Student: A flat, oily patch wants greasy side chains buried against it, yet this one is bordered by positively charged arginines and a polar loop. How does one binder satisfy all three? The target is the ferrous iron transporter FeoA-like domain-containing protein from Thermofilaceae, and the binder is a nanobody.

Target sequence: MALSNRIPLLFAKPGSRVKVISFEGGRGSMRRLFELGVVPGEELRVVFNNAGPIVVERSGTRIAIGRGLAARIIVEVIE
Starting nanobody: QVQLQESGGGLVQAGGSLKLSCTASGLDNSDYLEGWFRQIARKKREFVASILSDGGIKNYLDSVKGRFIISRDDAKNTLYLQMNSLKPEDTAVYYCAAVPLRDRYSFGVRHMYWGQGTQVTVSS

The predicted pose of the binder on its target:
């Protein structure tokens, strides 16, 4: 796995598996992500990334993440 | 029709600098996440740097952090990548990319827009 696979979630292709690395944003956004289980170390699969909210799958459950928020979530692409 | 056009590539010796430009046309007035990717021969395209169109948040590939600077000129609708202290391993075709931040349910909206690429070659 290359060190170069860290990208904003909004750049991730549908079908990608990713690991949450960090988030750049305010405490309110952090709390929202924590409540959704989207925290550093968590693995997600990108289900949809098109014109609307990013849909990811976490442990079999689908979660919709707004595009502005997804642009601030840094993930490592693991396939 | 959205078009992204890179320029500024070329041949440079190790330790040198280049500044890449990406001029966009056809983008609406919404905010975008913009970035640079590169493709080293026989490898998958890899992320290099990104910037939110409001100029706030920048992210970099670890191996280029401190050497490359992403920036934007809103008046010219142009994205830049200043590449300093270039190494032979930076040799690649560099692509700019843009992704809308707003939900856009209009017909024909794409997840990501790409430029055609510009070659950067760093010799020993």
């Amino acid at each position: 796995m290359a060190l170069s696979n860290r990208i904003p979630l909004l750049f991730a292709k549908p079908g990608s598996r990713v690991k949450v690395i960090s988030f750049e944003g305010g405490r309110g956004s952090m709390r929202r992500l924590f409540e959704l289980g989207v925290v550093p170390g968590e693995e997600l699969r990108v289900v949809f990334n098109n014109a609307g909210p990013i849909v990811v799958e976490r442990s079999g459950t689908r979660i919709a993440i707004g595009r502005g928020l997804a642009a601030r979530i840094i993930v490592e692409v693991i396939e | 029709q959205v078009q992204l056009q890179e320029s500024g590539g070329g041949l440079v010796q190790a330790g040198g600098s280049l500044k890449l430009s990406c001029t966009a046309s056809g983008l609406d007035n919404s905010d975008y996440l913009e970035g640079w990717f590169r493709q080293i021969a026989r490898k998958k395209r890899e992320f290099v740097a990104s910037i939110l169109s409001d100029g706030g948040i920048k992210n970099y590939l670890d191996s280029v952090k401190g050497r490359f600077i992403i920036s934007r000129d809103d008046a010219k609708n142009t994205l830049y990548l200043q590449m300093n202290s270039l190494k032979p391993e930076d040799t690649a075709v560099y692509y700019c990319a843009a992704v809308p931040l707003r939900d856009r349910y209009s017909f024909g909206v794409r997840h990501m827009y790409w430029g055609q690429g510009t070659q950067v070659t760093v010799s020993s």

Tutor: Numbers simply count along each chain shown, not an antibody scheme. Every structure and every binding effect we discuss was computed, not measured. In the starting model, the nanobody's Leu33, Phe37 and Phe47 cover the target's oily patch around Pro8, Leu10 and Phe11. CDR2 lies near target Arg72, and CDR3 runs along target Arg67 and the Asn49–Pro53 loop.

Student: Take L101Y + Y105V, both in CDR3. Leu101 lightly touches target Leu10, Arg67, Gly68 and Ala71, while Tyr105 rests on target Gly52. What happens?

Tutor: Predicted binding is about unchanged, so the start remains the running best. Tyr101 packs against Leu10, Arg67 and Ala71 and shares a backbone hydrogen bond with Gly68, but Val105 only grazes Ala51. Perhaps the gains and losses offset each other, since the binder's Lys44 also loses its salt bridge to target Glu79.

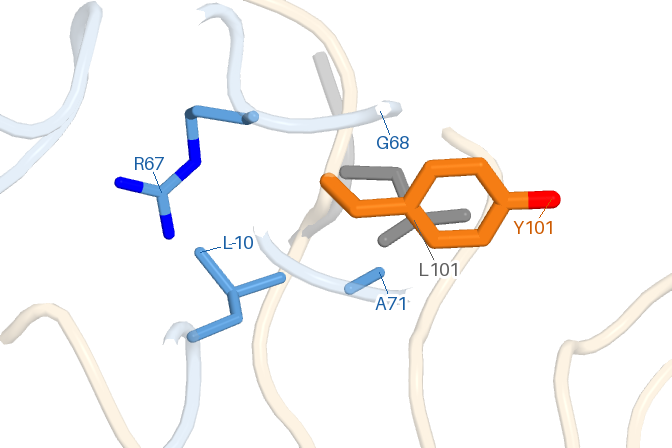
L101Y, with the old side chain in gray, the new one in orange and target residues Leu10, Arg67, Gly68 and Ala71 in blue. Each close-up shows one of several predicted models, with close polar atoms joined by dashes; the text counts only contacts that most of the models share.

Student: Next, I57G + R102S. Ile57, in CDR2, packs on target Glu24 and Arg72; Arg102, in CDR3, makes slight contact with target Ala51 and Arg67.

Tutor: This design is a better predicted binder and becomes the running best. Gly57 and Ser102 touch little, but neighboring Asp103 now packs on Arg67 and its side chain hydrogen-bonds to that residue's backbone. Removing a positive charge beside Arg67 may help, though the two replacements can't be separated.

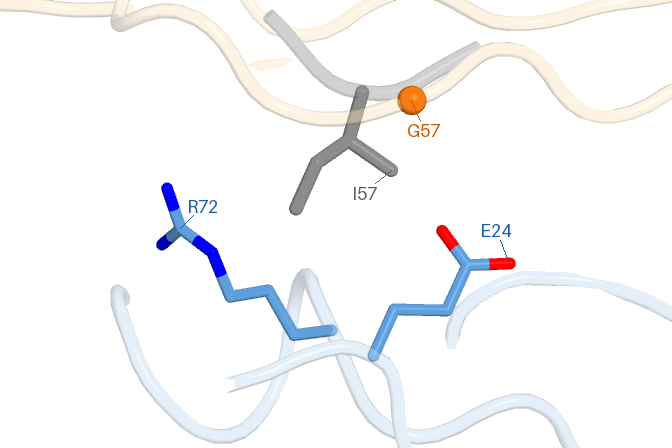
I57G beside target residues Glu24 and Arg72.

Student: What about D54Y alone? Asp54, in CDR2, forms a salt bridge with target Arg72.

Tutor: It is predicted to weaken binding, so Asp54 stays. Tyr54 finds no lasting partner on the target. The likely reason is the lost charge pairing: tyrosine is neutral and can't replace aspartate's attraction to arginine.

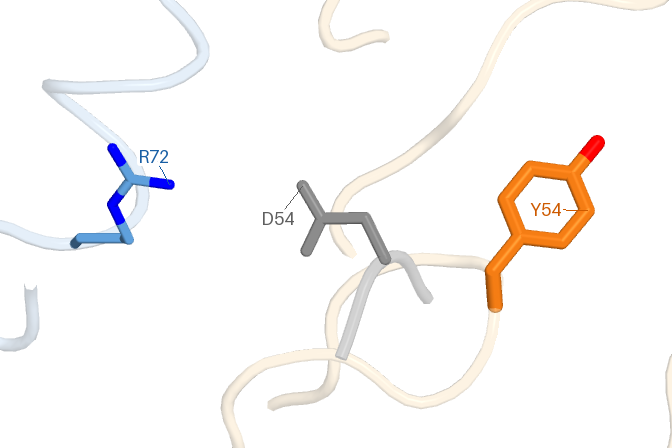
D54Y beside target residue Arg72.

Student: And L52G + L101V? Leu52, in CDR2, packs on target Arg72. Leu101 has only those light touches on Leu10, Arg67, Gly68 and Ala71.

Tutor: The pair makes a far poorer predicted binder, and the running best stands. The model no longer settles on a placement for the nanobody, so there are no new contacts to read. Glycine has no side chain to cover Arg72, which may matter, but Val101 could share the blame.

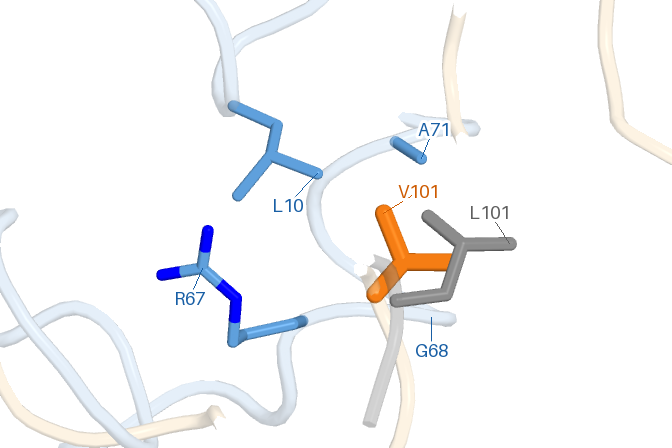
L101V, laid onto the earlier design's pose, near target residues Leu10, Arg67, Gly68 and Ala71.

Student: Now H111L + M112E, at the end of CDR3. His111 brushes target Asn50, Ala51 and Arg67; Met112 packs on target Phe11.

Tutor: That is a poorer predicted binder, and it is set aside. Leu111 does pack on Ala51, but Glu112 holds nothing steadily, and binder residues Phe47 and Asp103 lose some of their packing. A charged glutamate probably suits oily Phe11 badly, although the pair was only tried together.

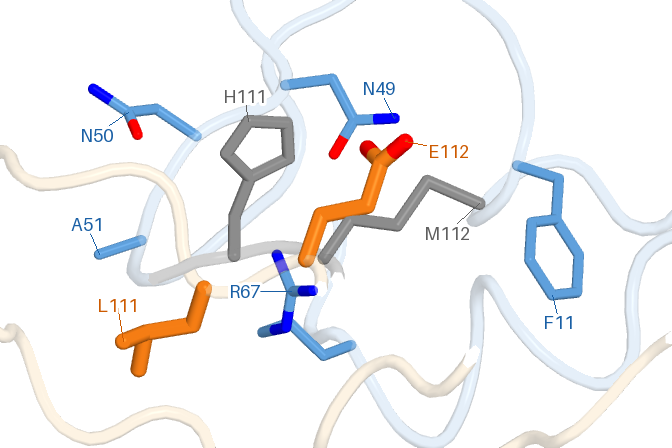
H111L and M112E near target residues Phe11, Asn49, Asn50, Ala51 and Arg67.

Student: Consider G56L + D103V. Gly56, in CDR2, has no steady contact. Asp103, in CDR3, packs on target Pro53, Gly66 and Arg67, and its side chain hydrogen-bonds to Arg67's backbone.

Tutor: Predicted binding falls sharply, so neither replacement is kept. Again the modelled complex has no dependable arrangement. Valine can't make aspartate's hydrogen bond, a plausible cause, but Leu56 came along too.

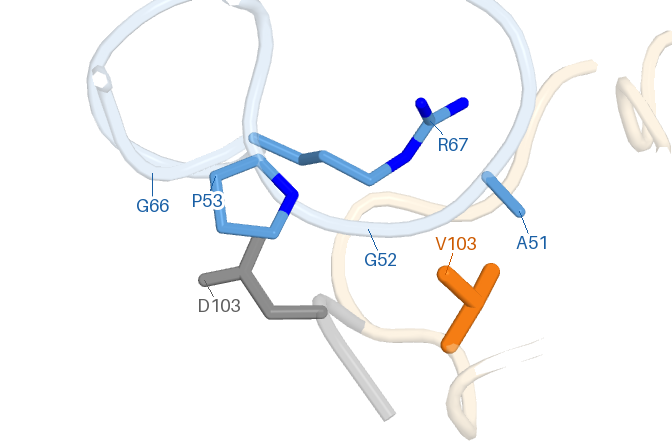
D103V, laid onto the earlier design's pose, near target residues Ala51, Gly52, Pro53, Gly66 and Arg67.

Student: Does an aromatic ring do better there? The design is N59R + S102A + D103F. Asn59, in CDR2, packs on target Ile74; Ser102 skims Arg67; Asp103 has the contacts I just described.

Tutor: It is a far poorer predicted binder, and the running best is unchanged. No reliable contacts emerge. Phenylalanine is bulkier than aspartate and lacks its charge, so it may fit badly, but three simultaneous replacements leave the cause open.

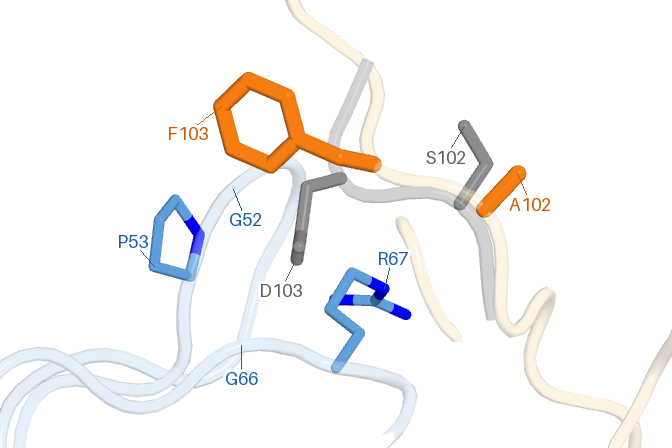
D103F and S102A near target residues Gly52, Pro53, Gly66 and Arg67.

Student: Here is a single trim: V99A, in CDR3. Val99 packs on target Leu10 and Phe11.

Tutor: It is predicted to strengthen binding, and Ala99 joins the running best. Alanine still packs on both residues, while the binder's Leu101 now packs on Gly68 and His111 on Asn49. The smaller side chain may let the loop sit better against the target.

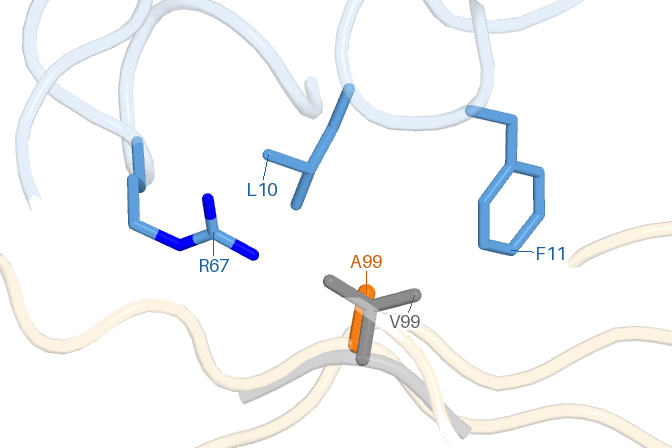
V99A near target residues Leu10, Phe11 and Arg67.

Student: Try G35I + D103Y. Gly35, in CDR1, lies lightly against target Phe11, and Asp103 still holds Arg67's backbone and packs on Pro53 and Gly66.

Tutor: Computed binding is much weaker, and the design is dropped. The model gives no trustworthy placement. Tyrosine, unlike valine or phenylalanine, can hydrogen-bond, so that ability alone doesn't rescue the design; added bulk at either position may be the trouble.

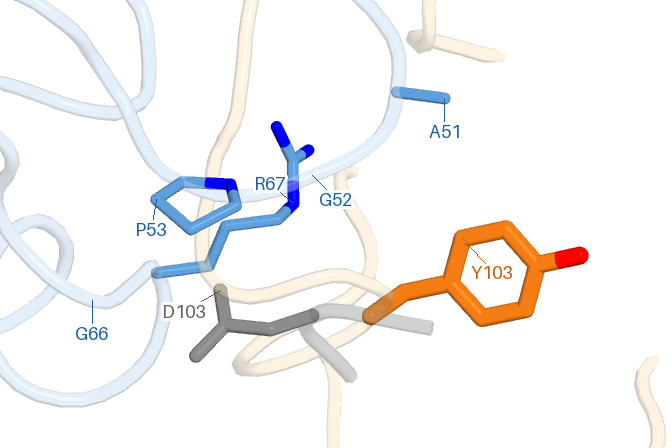
D103Y, laid onto the earlier design's pose, near target residues Ala51, Gly52, Pro53, Gly66 and Arg67.

Student: Then E34M + S102D + H111G. Glu34, in CDR1, grazes target Phe11, and Ser102 grazes Arg67. His111 packs on target Asn49 and Asn50, and its backbone hydrogen-bonds to Arg67.

Tutor: This is a better predicted binder, and all three replacements carry forward. Met34 and Asp102 still touch only lightly. Gly111 gives up the side-chain packing but keeps the backbone hydrogen bond, and the binder's Pro100 now packs on Arg67. Uncharged methionine may suit Phe11 better than glutamate did, but no replacement earns the credit alone.

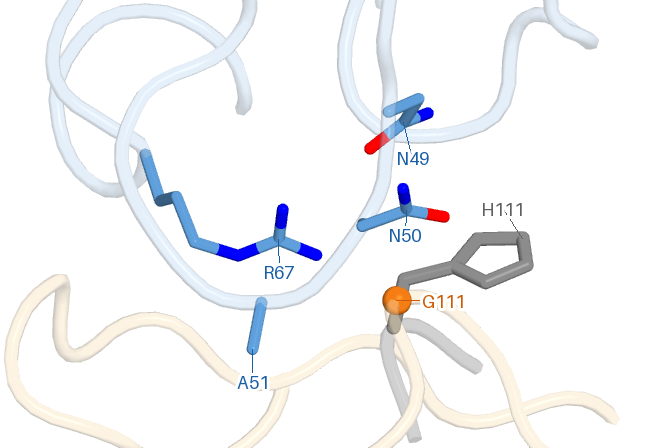
H111G near target residues Asn49, Asn50, Ala51 and Arg67.

Student: How about L33I + M34Y, side by side in CDR1? Leu33 packs on target Pro8, Leu10, Phe11 and Ala71; Met34 just reaches Phe11.

Tutor: It is a far poorer predicted binder, so both revert. Ile33 keeps Pro8, Phe11 and Ala71 but loses Leu10, and Tyr34 still only grazes Phe11. Nearby, Ala99 loses Phe11 and Pro100 loses Arg67. Isoleucine is as oily as leucine but shaped differently, so fit may matter here as well as greasiness.

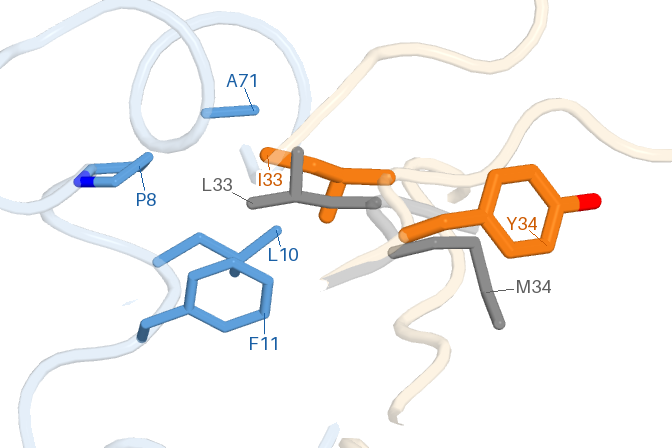
L33I and M34Y near target residues Pro8, Leu10, Phe11 and Ala71.

Student: And L33P by itself, replacing that same leucine?

Tutor: Predicted binding drops greatly, and Leu33 stays. This replacement stands alone, so the loss is its own. No clear set of contacts survives. Proline is rigid and smaller than leucine, so it probably fills the oily patch poorly and may bend the loop.

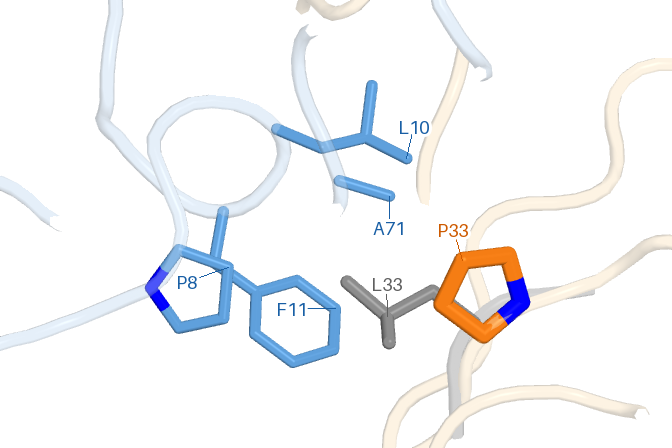
L33P, laid onto the earlier design's pose, near target residues Pro8, Leu10, Phe11 and Ala71.

Student: What of L33N + S50R? Leu33 has its four oily partners; Ser50, in CDR2, sits lightly by target Pro8 and Phe11.

Tutor: This too is a far poorer predicted binder, and the running best holds. The model can't place it securely. Polar asparagine and charged arginine both look ill-suited to an oily surface, but their effects can't be told apart.

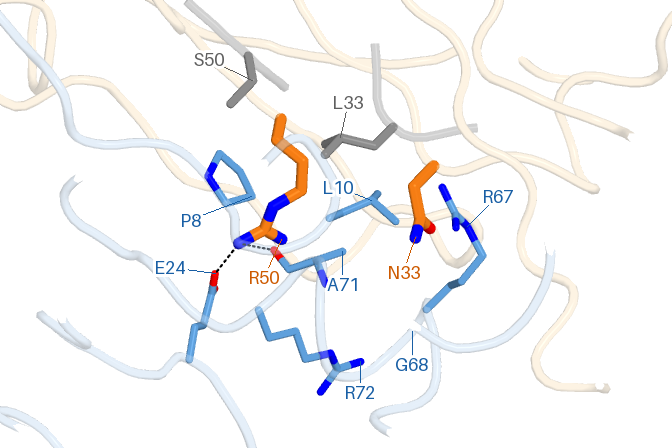
L33N and S50R near target residues Pro8, Leu10, Glu24, Arg67, Gly68, Ala71 and Arg72.

Student: Next is D102S + Y105V. Asp102 makes slight contact with target Arg67, and Tyr105 packs on target Ala51.

Tutor: It is predicted to strengthen binding and becomes the running best. Val105 still packs on Ala51, Ser102 still grazes Arg67, and Gly111's backbone adds a hydrogen bond to Asn50. Those contacts explain the gain only in part, and the pair can't be split.

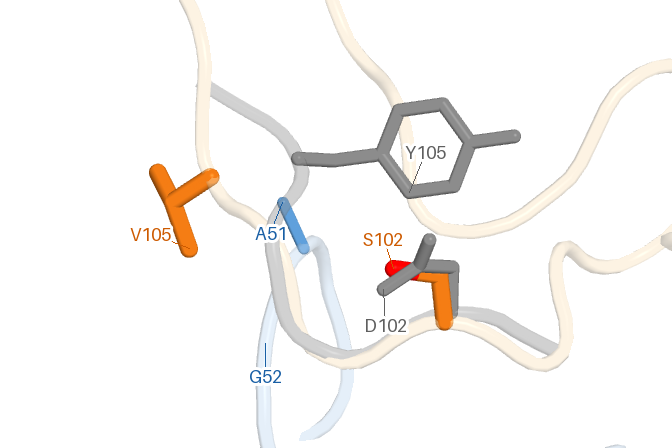
Y105V and D102S near target residues Ala51 and Gly52.

Student: Consider G35I + S50I. Gly35 lies close to target Phe11, and Ser50 close to Pro8 and Phe11. Both touch lightly.

Tutor: The result is a far poorer predicted binder, and both small residues stay. No dependable pose comes out. Isoleucine is oily enough for this patch, so the likelier problem is its size, at one position or both.

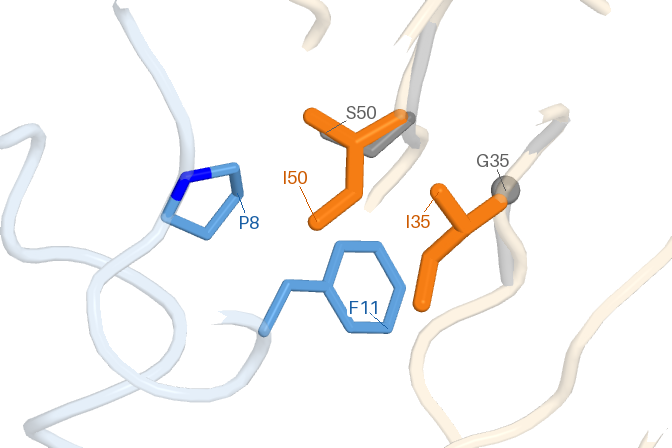
S50I and G35I, laid onto the earlier design's pose, near target residues Pro8 and Phe11.

Student: And A99P + L101P + D103E, all in CDR3? Ala99 packs on target Leu10 and Phe11, Leu101 shares a backbone hydrogen bond with Gly68, and Asp103 grips Arg67's backbone.

Tutor: Predicted binding is far weaker, so the running best is kept. The contacts can't be read with any confidence. Proline's backbone is poorer at hydrogen bonding, which may cost the link to Gly68, but longer Glu103 could contribute as well.

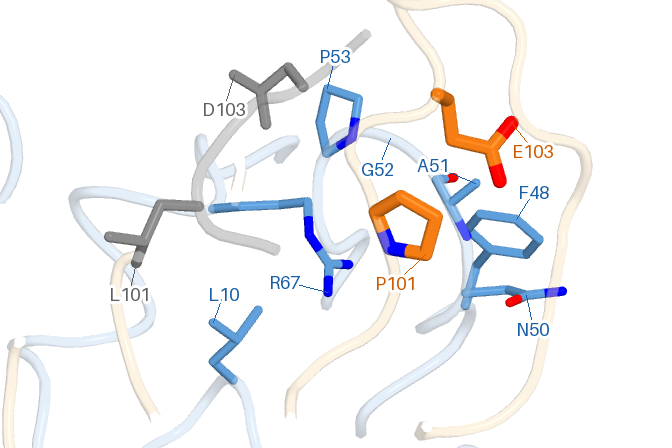
D103E and L101P, laid onto the earlier design's pose, near target residues Leu10, Phe48, Asn50, Ala51, Gly52, Pro53 and Arg67.

Student: So which design comes out on top?

Tutor: The one carrying E34M + I57G + V99A + R102S + Y105V + H111G, a far better predicted binder than the start.

Best design: QVQLQESGGGLVQAGGSLKLSCTASGLDNSDYLMGWFRQIARKKREFVASILSDGGGKNYLDSVKGRFIISRDDAKNTLYLQMNSLKPEDTAVYYCAAAPLSDRVSFGVRGMYWGQGTQVTVSS

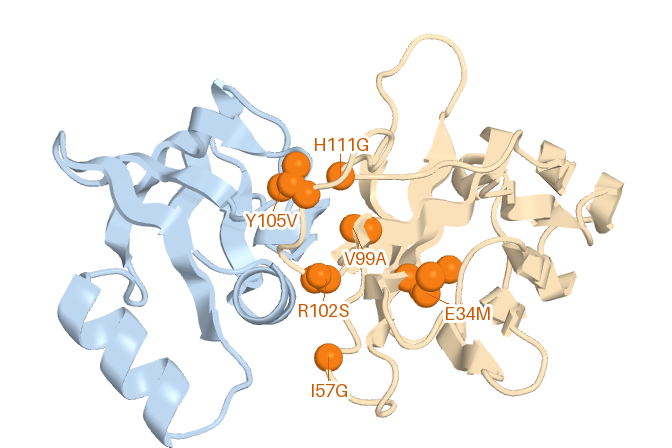
The whole final complex, with the target in pale blue, the binder in pale orange and the side chains that differ from the start as orange spheres.

Student: What does this target want from a binder, then?

Tutor: The predictions favor leucine at 33 against the oily patch of Pro8, Leu10, Phe11 and Ala71; proline there fails alone, and isoleucine and asparagine fail in company. Phe37, Phe47 and Met112 add greasy cover, with small Ala99 beside them. Keep Gly35 and Ser50 small, since every design that enlarged them fared far worse, though never in isolation. Asp54 should stay acidic to pair with Arg72, and Leu52 probably should stay to cover it. At 103, aspartate is the safest choice: valine, phenylalanine, tyrosine and glutamate all appeared in far poorer designs, always with other replacements. Near Arg67, a small serine at 102 and glycine at 111 are compatible with the best prediction. Above all, avoid bulk where the fit is close, charge against Phe11, and proline where CDR3's backbone meets the target.